Scientist: The target is a thioredoxin family protein from Oceanospirillum: MNKYIEANSLDEMNTSSGLAFLLFSTPNCGVCDALKLKLPRWSKAQGYNARFLWLDLSRFPEACSLFQVLSVPTLIVKLDRQELSRQVRHINLHLLQEQVSRSIAIWSQAD

The starting binder is a nanobody, numbered sequentially: EVQLVESGGGVVQPGGSLRLSCVASRIISETNPMAWYRQTPGNQRDWLATIVSARYPVYADSVKGRFTVSRDNAKNTVYLQMNSLRPEDTALYYCRDMRSGYWGQGTLVTVSS

Predicted starting complex, target first:
């Protein structure tokens, strides 16, 4: 079941396995809260199985410099250690899907 | 160490269909990306498709609409369904574990009348 889980460390956001949708948020961010519900449902409708983690930047301010996150929401899609896509403030799911697919194609052809 | 064994190759007429299988020697996580490639003599391997997660496929333009990659994690198997086959699809077909980089030994597909 696809559901956002709160990360309790920066290391958790740096996942090593599979497709992951990393959401950077703050308290009192209504758009962030809406995305925590919307993204897993959208992913399930597409047939994807992915990991969904979110990080509270107020608990981990050093994440701003470590992940180069300047505002919320920031959504980073990773495959293992590879960043496939990043969107900030306005999340466009069609564009997200295109960016992820292109990155996978490039990676597969790089051999 | 994972070993990959492709099967399902053979001789088929143009316009025909064939389903390739790739069975892994150990359980591969559904999050482990798996891919299909093909190779003709004297050429580099061409990427065809990658499946990420259980159901996230990405295809090379040359095979979109004709080939479908899928996986059955209960059987530890990845499939390549090939439709509307053409003589230029004749090749040795390989699956690859994209996390480890290991290749199978390949299965031969010949498309001819």
């Amino acid at each position: 079941m696809n559901k956002y889980i709160e990360a309790n460390s920066l290391d958790e956001m740096n996942t090593s396995s599979g497709l992951a949708f990393l959401l950077f948020s703050t308290p009192n961010c209504g758009v962030c809260d809406a995305l925590k519900l919307k993204l897993p449902r959208w992913s399930k409708a597409q047939g994807y199985n992915a990991r969904f983690l979110w990080l509270d930047l107020s608990r981990f301010p050093e994440a701003c410099s470590l992940f180069q996150v300047l505002s919320v929401p920031t959504l980073i899609v990773k495959l293992d250690r590879q960043e496939l896509s990043r969107q900030v403030r306005h999340i466009n799911l069609h564009l997200l899907q295109e960016q992820v697919s292109r990155s996978i194609a490039i990676w597969s052809q790089a051999d | 160490e994972v070993q990959l064994v492709e099967s399902g190759g053979g001789v088929v007429q143009p316009g025909g269909s064939l389903r390739l299988s790739c069975v892994a020697s150990r359980i591969i996580s559904e999050t482990n990306p798996m891919a299909w490639y093909r190779q003709t003599p004297g050429n580099q391997r061409d990427w065809l498709a990658t499946i990420v997660s259980a159901r996230y496929p990405v295809y090379a333009d040359s095979v979109k609409g004709r080939f479908t990659v899928s996986r059955d994690n209960a059987k530890n198997t990845v499939y390549l369904q090939m439709n509307s086959l053409r003589p230029e699809d004749t090749a040795l077909y390989y699956c690859r574990d994209m996390r480890s980089g290991y290749w199978g030994q390949g299965t031969l597909v010949t498309v001819s009348s």

Where does it sit?

Colleague: Against the target's helical stretch from Val100 to Gln109, and nearby Leu79, Asp80 and Gly47 to Asn49. CDR2 supplies much of the contact, alongside CDR1, CDR3 and the framework. Every structure and binding verdict here is computed, not measured.

Scientist: How would binding shift with Arg55Leu/Tyr56Phe/Val58Leu in CDR2?

Colleague: It would likely weaken greatly. Originally, Arg55 touches the target's Gly47; Tyr56 meets Tyr48, Val100 and Ile104 and hydrogen-bonds to Ser101 and Gln97's backbone; Val58 meets Ser101, Ile104 and Ala105. The mutant has no reliable placement, and no single substitution can be blamed.

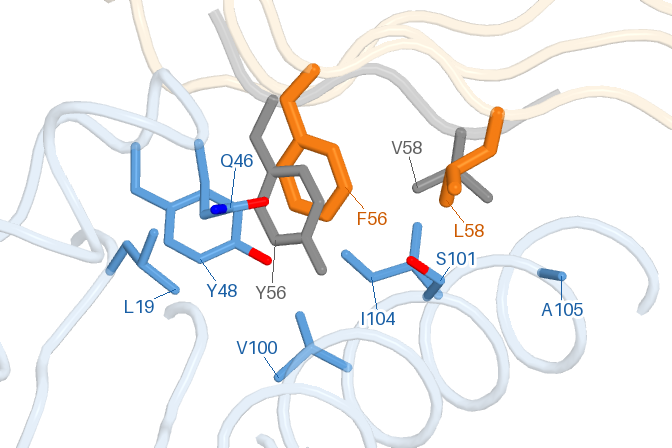
Tyr56Phe and Val58Leu near the target's Tyr48, Val100 and Ile104, with old side chains gray, new ones orange and target residues blue. Each close-up shows one of several predicted models, with close polar atoms joined by dashes; only those that persist from model to model count as bonds in the text.

Scientist: Is Asn32Gln/Ala54Val/Tyr56Phe an upgrade or a downgrade?

Colleague: A predicted upgrade, making it the current lead. Phe56 gives up tyrosine's hydrogen bonds, keeps its nonpolar contacts and adds the target's Leu19. Position 32 in CDR1 has no steady contact either way, and position 54 leaves Asn49. Ser53's hydrogen bond to Asn49 and Arg96's salt bridge to Asp111 also go. Credit can't yet be divided.

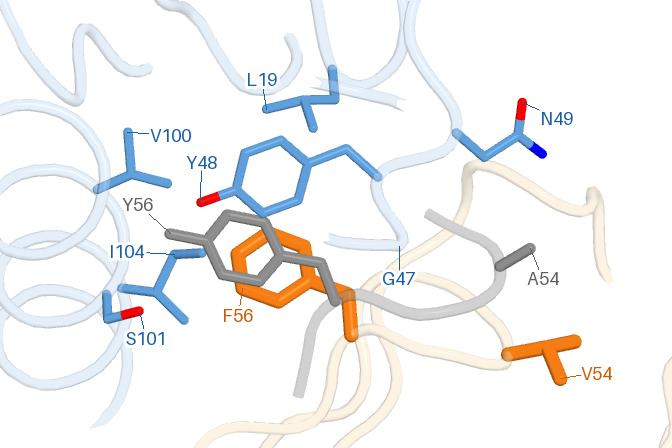
Tyr56Phe and Ala54Val near the target's Leu19, Tyr48, Asn49 and Ile104.

Scientist: Is Arg55His bad news for binding?

Colleague: Yes, predicted binding suffers. Both side chains touch the target's Gly47, so the contacts don't explain it.

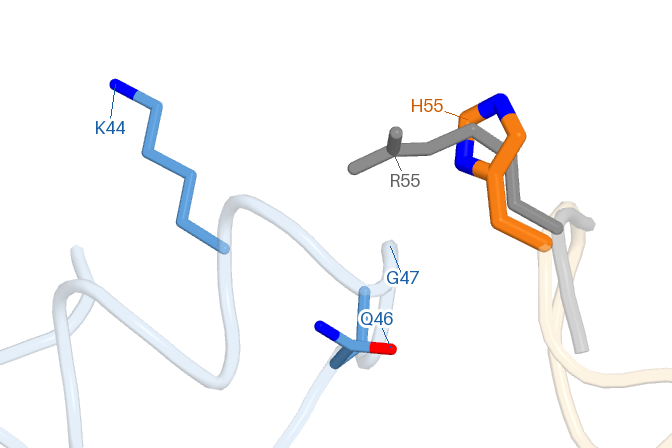
Arg55His beside the target's Lys44, Gln46 and Gly47.

Scientist: Does Phe56Tyr reduce affinity?

Colleague: Yes, sharply, in the prediction. Tyrosine keeps the target's Tyr48, Val100 and Ile104, but loses Leu19 without recovering its hydrogen bonds. An unpartnered hydroxyl is probably costly on this oily patch. This reversal suggests Phe56 contributed to the earlier gain.

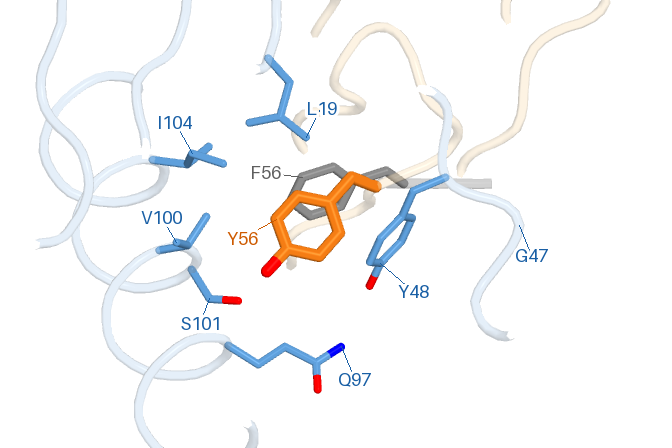
Phe56Tyr among the target's Leu19, Tyr48, Val100 and Ile104.

Scientist: Does Phe56Ile leave affinity intact?

Colleague: No, predicted affinity drops. Isoleucine retains only the target's Tyr48, losing Leu19, Val100 and Ile104. A shorter, branched side chain apparently can't span what the ring covers.

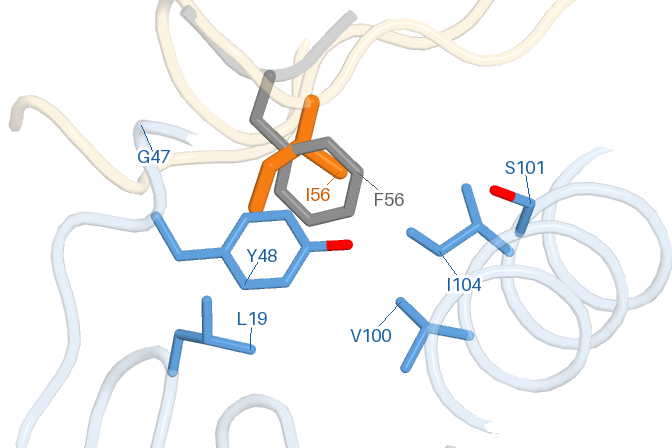
Phe56Ile near the target's Leu19, Tyr48, Val100 and Ile104.

Scientist: How would binding respond to Val52Tyr in CDR2?

Colleague: It would likely weaken a great deal. Valine nestles against the target's Leu79 and Ile104. With tyrosine the binder shifts, position 52 meets Leu57 and Cys64 instead, and the binder's Pro33 loses Leu79. The ring is probably too bulky for the original spot.

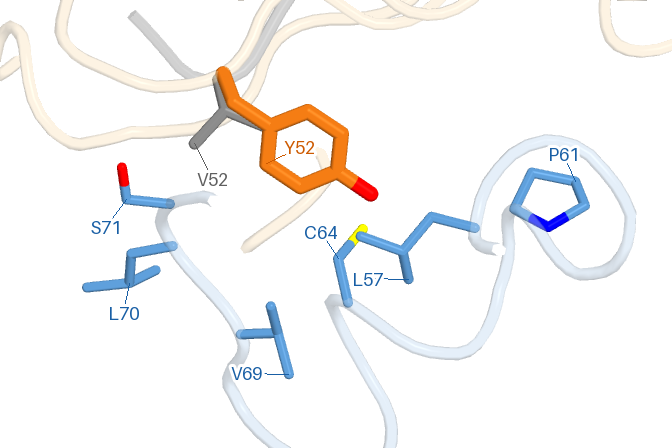
Val52Tyr near the target's Leu57 and Cys64, with the old binder laid onto the new pose.

Scientist: Is the binder's Ser100His, in CDR3, a step up or down?

Colleague: A predicted step up, and it becomes the current lead. Neither residue steadily touches the target, so any benefit is presumably indirect.

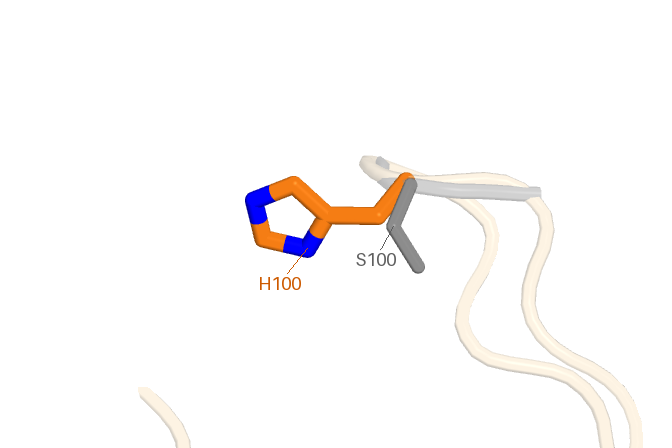
Ser100His, with no target residue close enough to draw.

Scientist: Does Pro57Ala in CDR2 spell trouble?

Colleague: No, predicted binding rises, and the current lead now carries Ala57 too. Neither residue holds a target contact, and the binder's Val52 loses Ile104. Removing proline might let the backbone relax, but the contacts don't account for the gain.

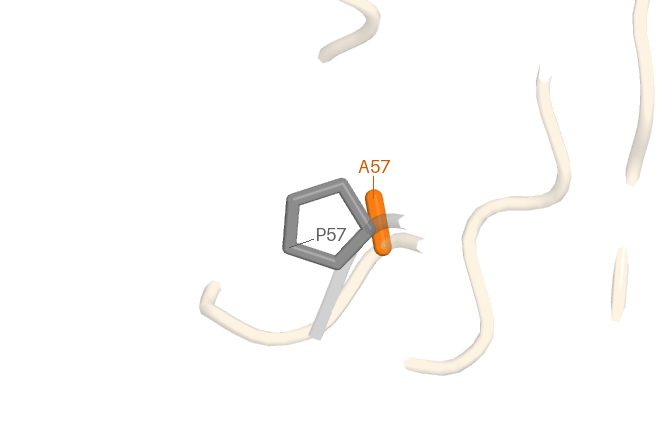
Pro57Ala, with no target residue near enough to show.

Scientist: Does Glu30Tyr in CDR1 lower affinity?

Colleague: Yes, it is predicted to. Both residues only graze the target's Asn49. The binder's Val52 regains Ile104 while Arg55 loses Gly47, so the ring seems to unsettle other contacts while adding little itself.

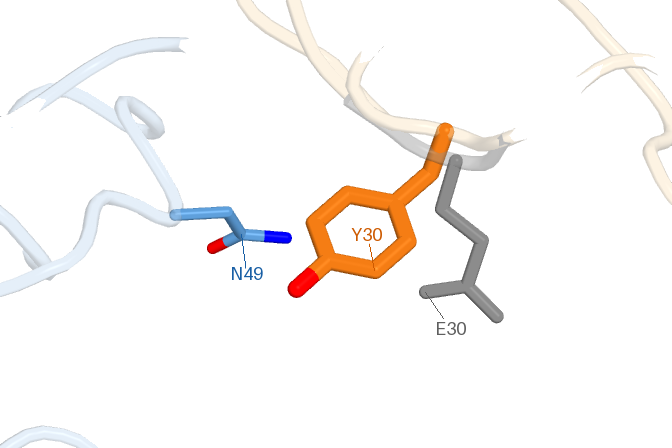
Glu30Tyr beside the target's Asn49.

Scientist: Does Phe56Leu preserve affinity?

Colleague: No, computed affinity falls. Phenylalanine at this stage touches the target's Tyr48, Val100 and Ile104. Leucine loses Val100, although the binder's Val58 picks up Ala105. Again, being hydrophobic seems insufficient without the ring's breadth.

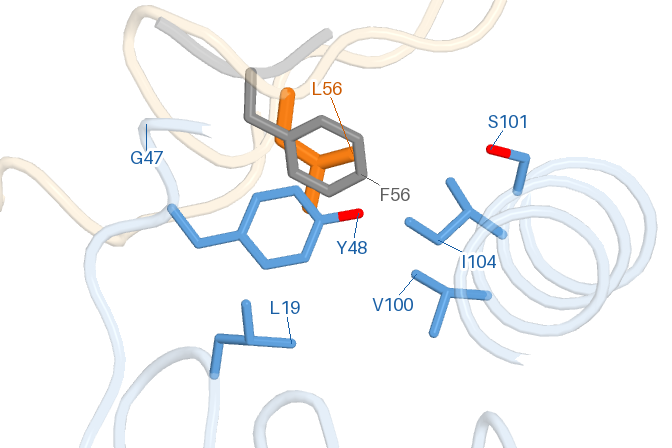
Phe56Leu among the target's Tyr48, Val100 and Ile104.

Scientist: How would binding shift with Arg55Leu alone?

Colleague: It would probably stay about the same, so the current lead keeps arginine. Arg55 now hydrogen-bonds to the backbone of the target's Lys44. Leucine loses that bond but still touches Gly47, so neither the bond nor the charge seems essential.

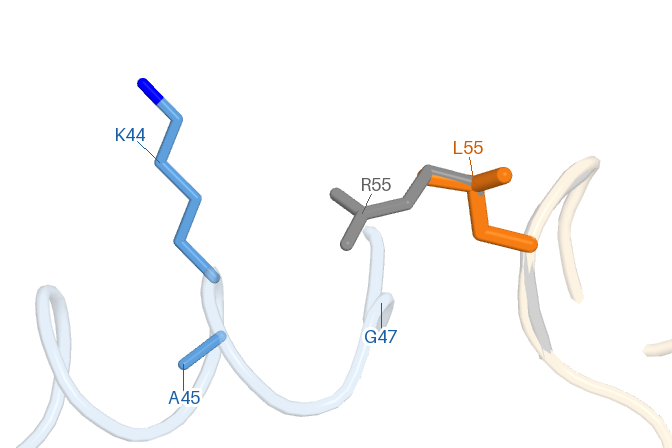
Arg55Leu beside the target's Lys44, Ala45 and Gly47.

Scientist: Is Thr50Tyr in CDR2 an upgrade or a downgrade?

Colleague: A large predicted downgrade. Threonine rests against the target's Ile104 and hydrogen-bonds to Ser108. With tyrosine, no dependable pose emerges, plausibly because the ring can't fit so close to the helix.

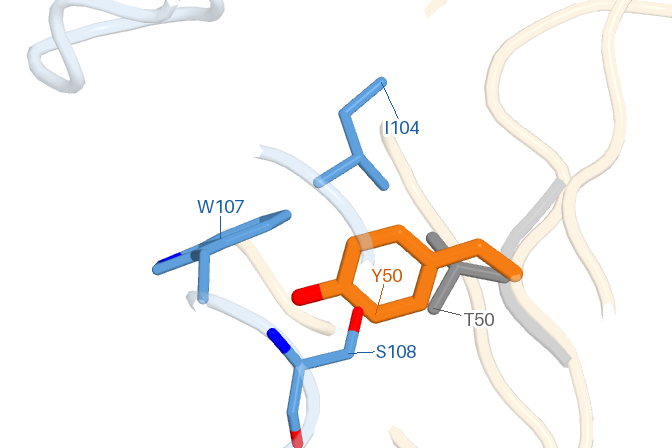
Thr50Tyr laid onto the earlier pose, near the target's Ile104, Trp107 and Ser108.

Scientist: Is Gln32Asn/Arg55Ser/Phe56Leu bad news?

Colleague: Yes, predicted binding suffers heavily. Position 32 still lacks steady contact. Ser55 keeps the target's Gly47 but loses the Lys44 bond, and Leu56 loses Val100. The binder's Val58 gains Ala105, while Arg99 no longer nestles against Asp80. Leu56 is unfavorable alone, but the other substitutions' shares are unknown.

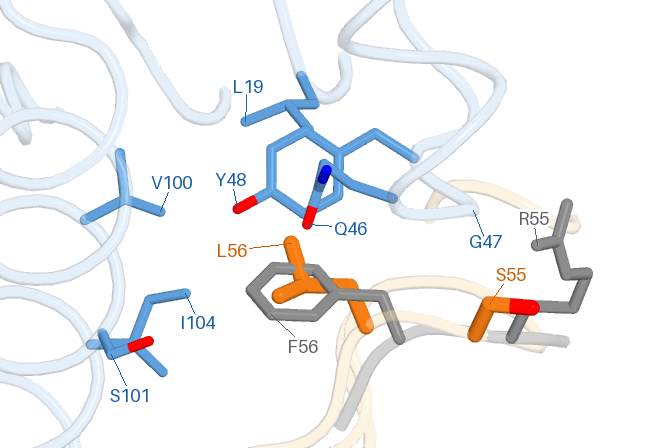
Phe56Leu and Arg55Ser near the target's Gly47, Tyr48, Val100 and Ile104.

Scientist: Does Val58Thr reduce affinity?

Colleague: Yes, the predicted loss is large. Valine lies against the target's Ser101 and Ile104, whereas the mutant can't be placed reliably. Threonine has nearly the same shape, so swapping a methyl for a hydroxyl is the likely problem.

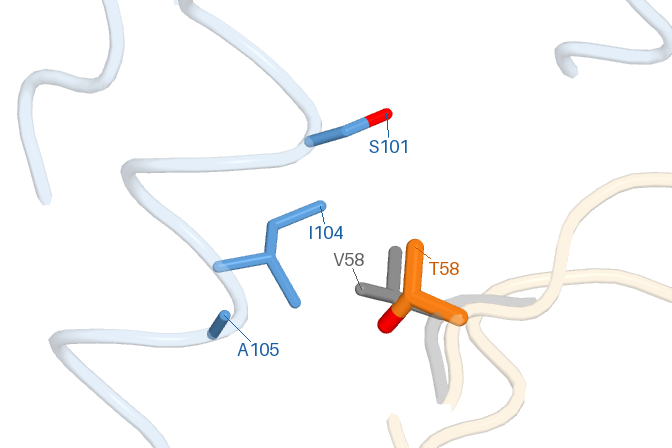
Val58Thr laid onto the earlier pose, beside the target's Ser101, Ile104 and Ala105.

Scientist: Does Ser53Leu in CDR2 leave affinity intact?

Colleague: No, predicted affinity drops steeply. Serine touches the target's Asn49 and hydrogen-bonds to Gly47's backbone. Leucine touches Leu19, Tyr48 and Asn49 but can't make that bond. The binder's Arg55 loses Gly47, while Glu30 gains a hydrogen bond to Asn49 and Val52 regains Ile104. The additions apparently can't replace the hold on Gly47.

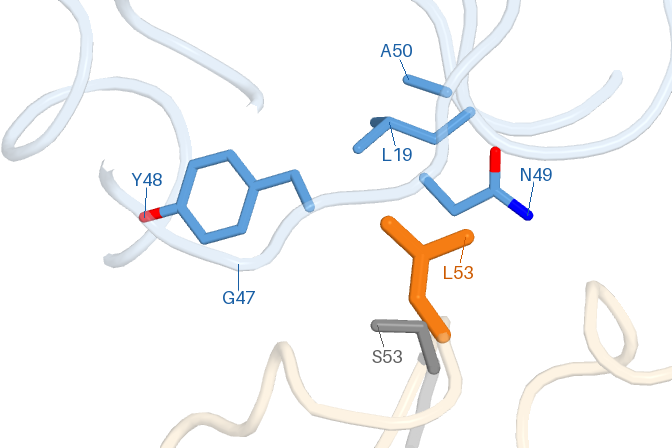
Ser53Leu near the target's Leu19, Gly47, Tyr48 and Asn49.

Scientist: What would Val58Ser do to binding?

Colleague: It would likely weaken it greatly. Valine's fit against the target's Ser101 and Ile104 gives way to an uncertain pose. As with threonine, a polar group seems a poor replacement for nonpolar surface.

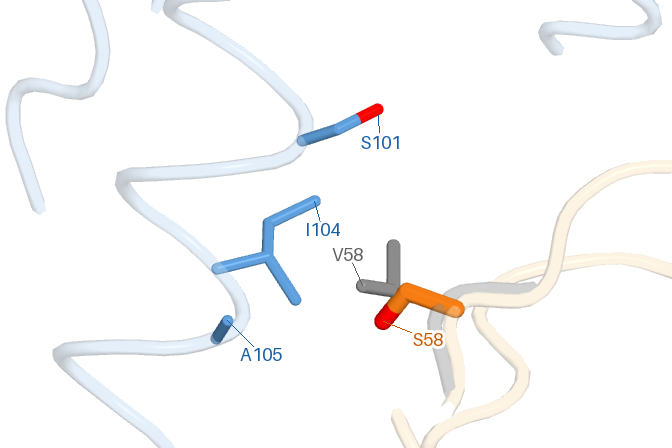
Val58Ser laid onto the earlier pose, beside the target's Ser101, Ile104 and Ala105.

Scientist: Is Phe56Arg an upgrade or a downgrade?

Colleague: A major predicted downgrade, with no trustworthy placement. It puts a charge where phenylalanine covers the target's Tyr48, Val100 and Ile104, and burying it there is probably costly.

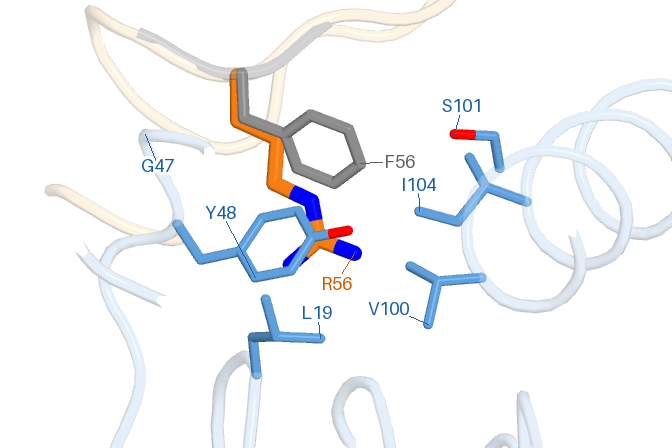
Phe56Arg laid onto the earlier pose, near the target's Tyr48, Val100 and Ile104.

Scientist: Which design comes out best?

Colleague: The one carrying Asn32Gln/Ala54Val/Tyr56Phe/Pro57Ala/Ser100His. It has a confidently modelled interface and is predicted to bind far better than the start: EVQLVESGGGVVQPGGSLRLSCVASRIISETQPMAWYRQTPGNQRDWLATIVSVRFAVYADSVKGRFTVSRDNAKNTVYLQMNSLRPEDTALYYCRDMRHGYWGQGTLVTVSS

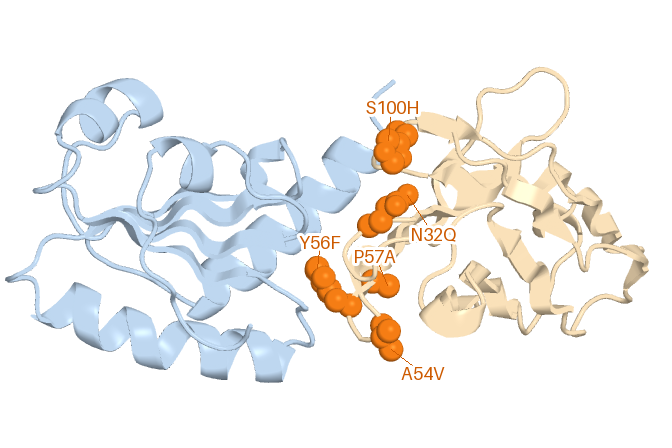
The final complex, with the target pale blue, the binder pale orange and side chains differing from the start as orange spheres.

Scientist: So what does this target want from a binder?

Colleague: The predictions favor a closely fitted CDR2. Phe56 suits the target's Tyr48, Val100 and Ile104 better than the aliphatic, hydroxyl-bearing or charged alternatives tried. Val58 supplies nonpolar contact with Ser101 and Ile104. Small, hydrogen-bonding Thr50 and Ser53 engage Ser108 and Gly47's backbone, and compact Val52 meets Leu79. Position 55 accepts arginine or leucine, with histidine less favored.

The binder's Pro33, Tyr37, Trp47 and Met98 also contact the target around Trp107 and Ser108, and Arg99 forms a salt bridge with Asp80, though none is tested by substitution. Ala57 and His100 are favored without steady contact. The predictions argue against tyrosine at binder positions 30, 50 and 52, leucine at 53, and polar side chains at 56 and 58.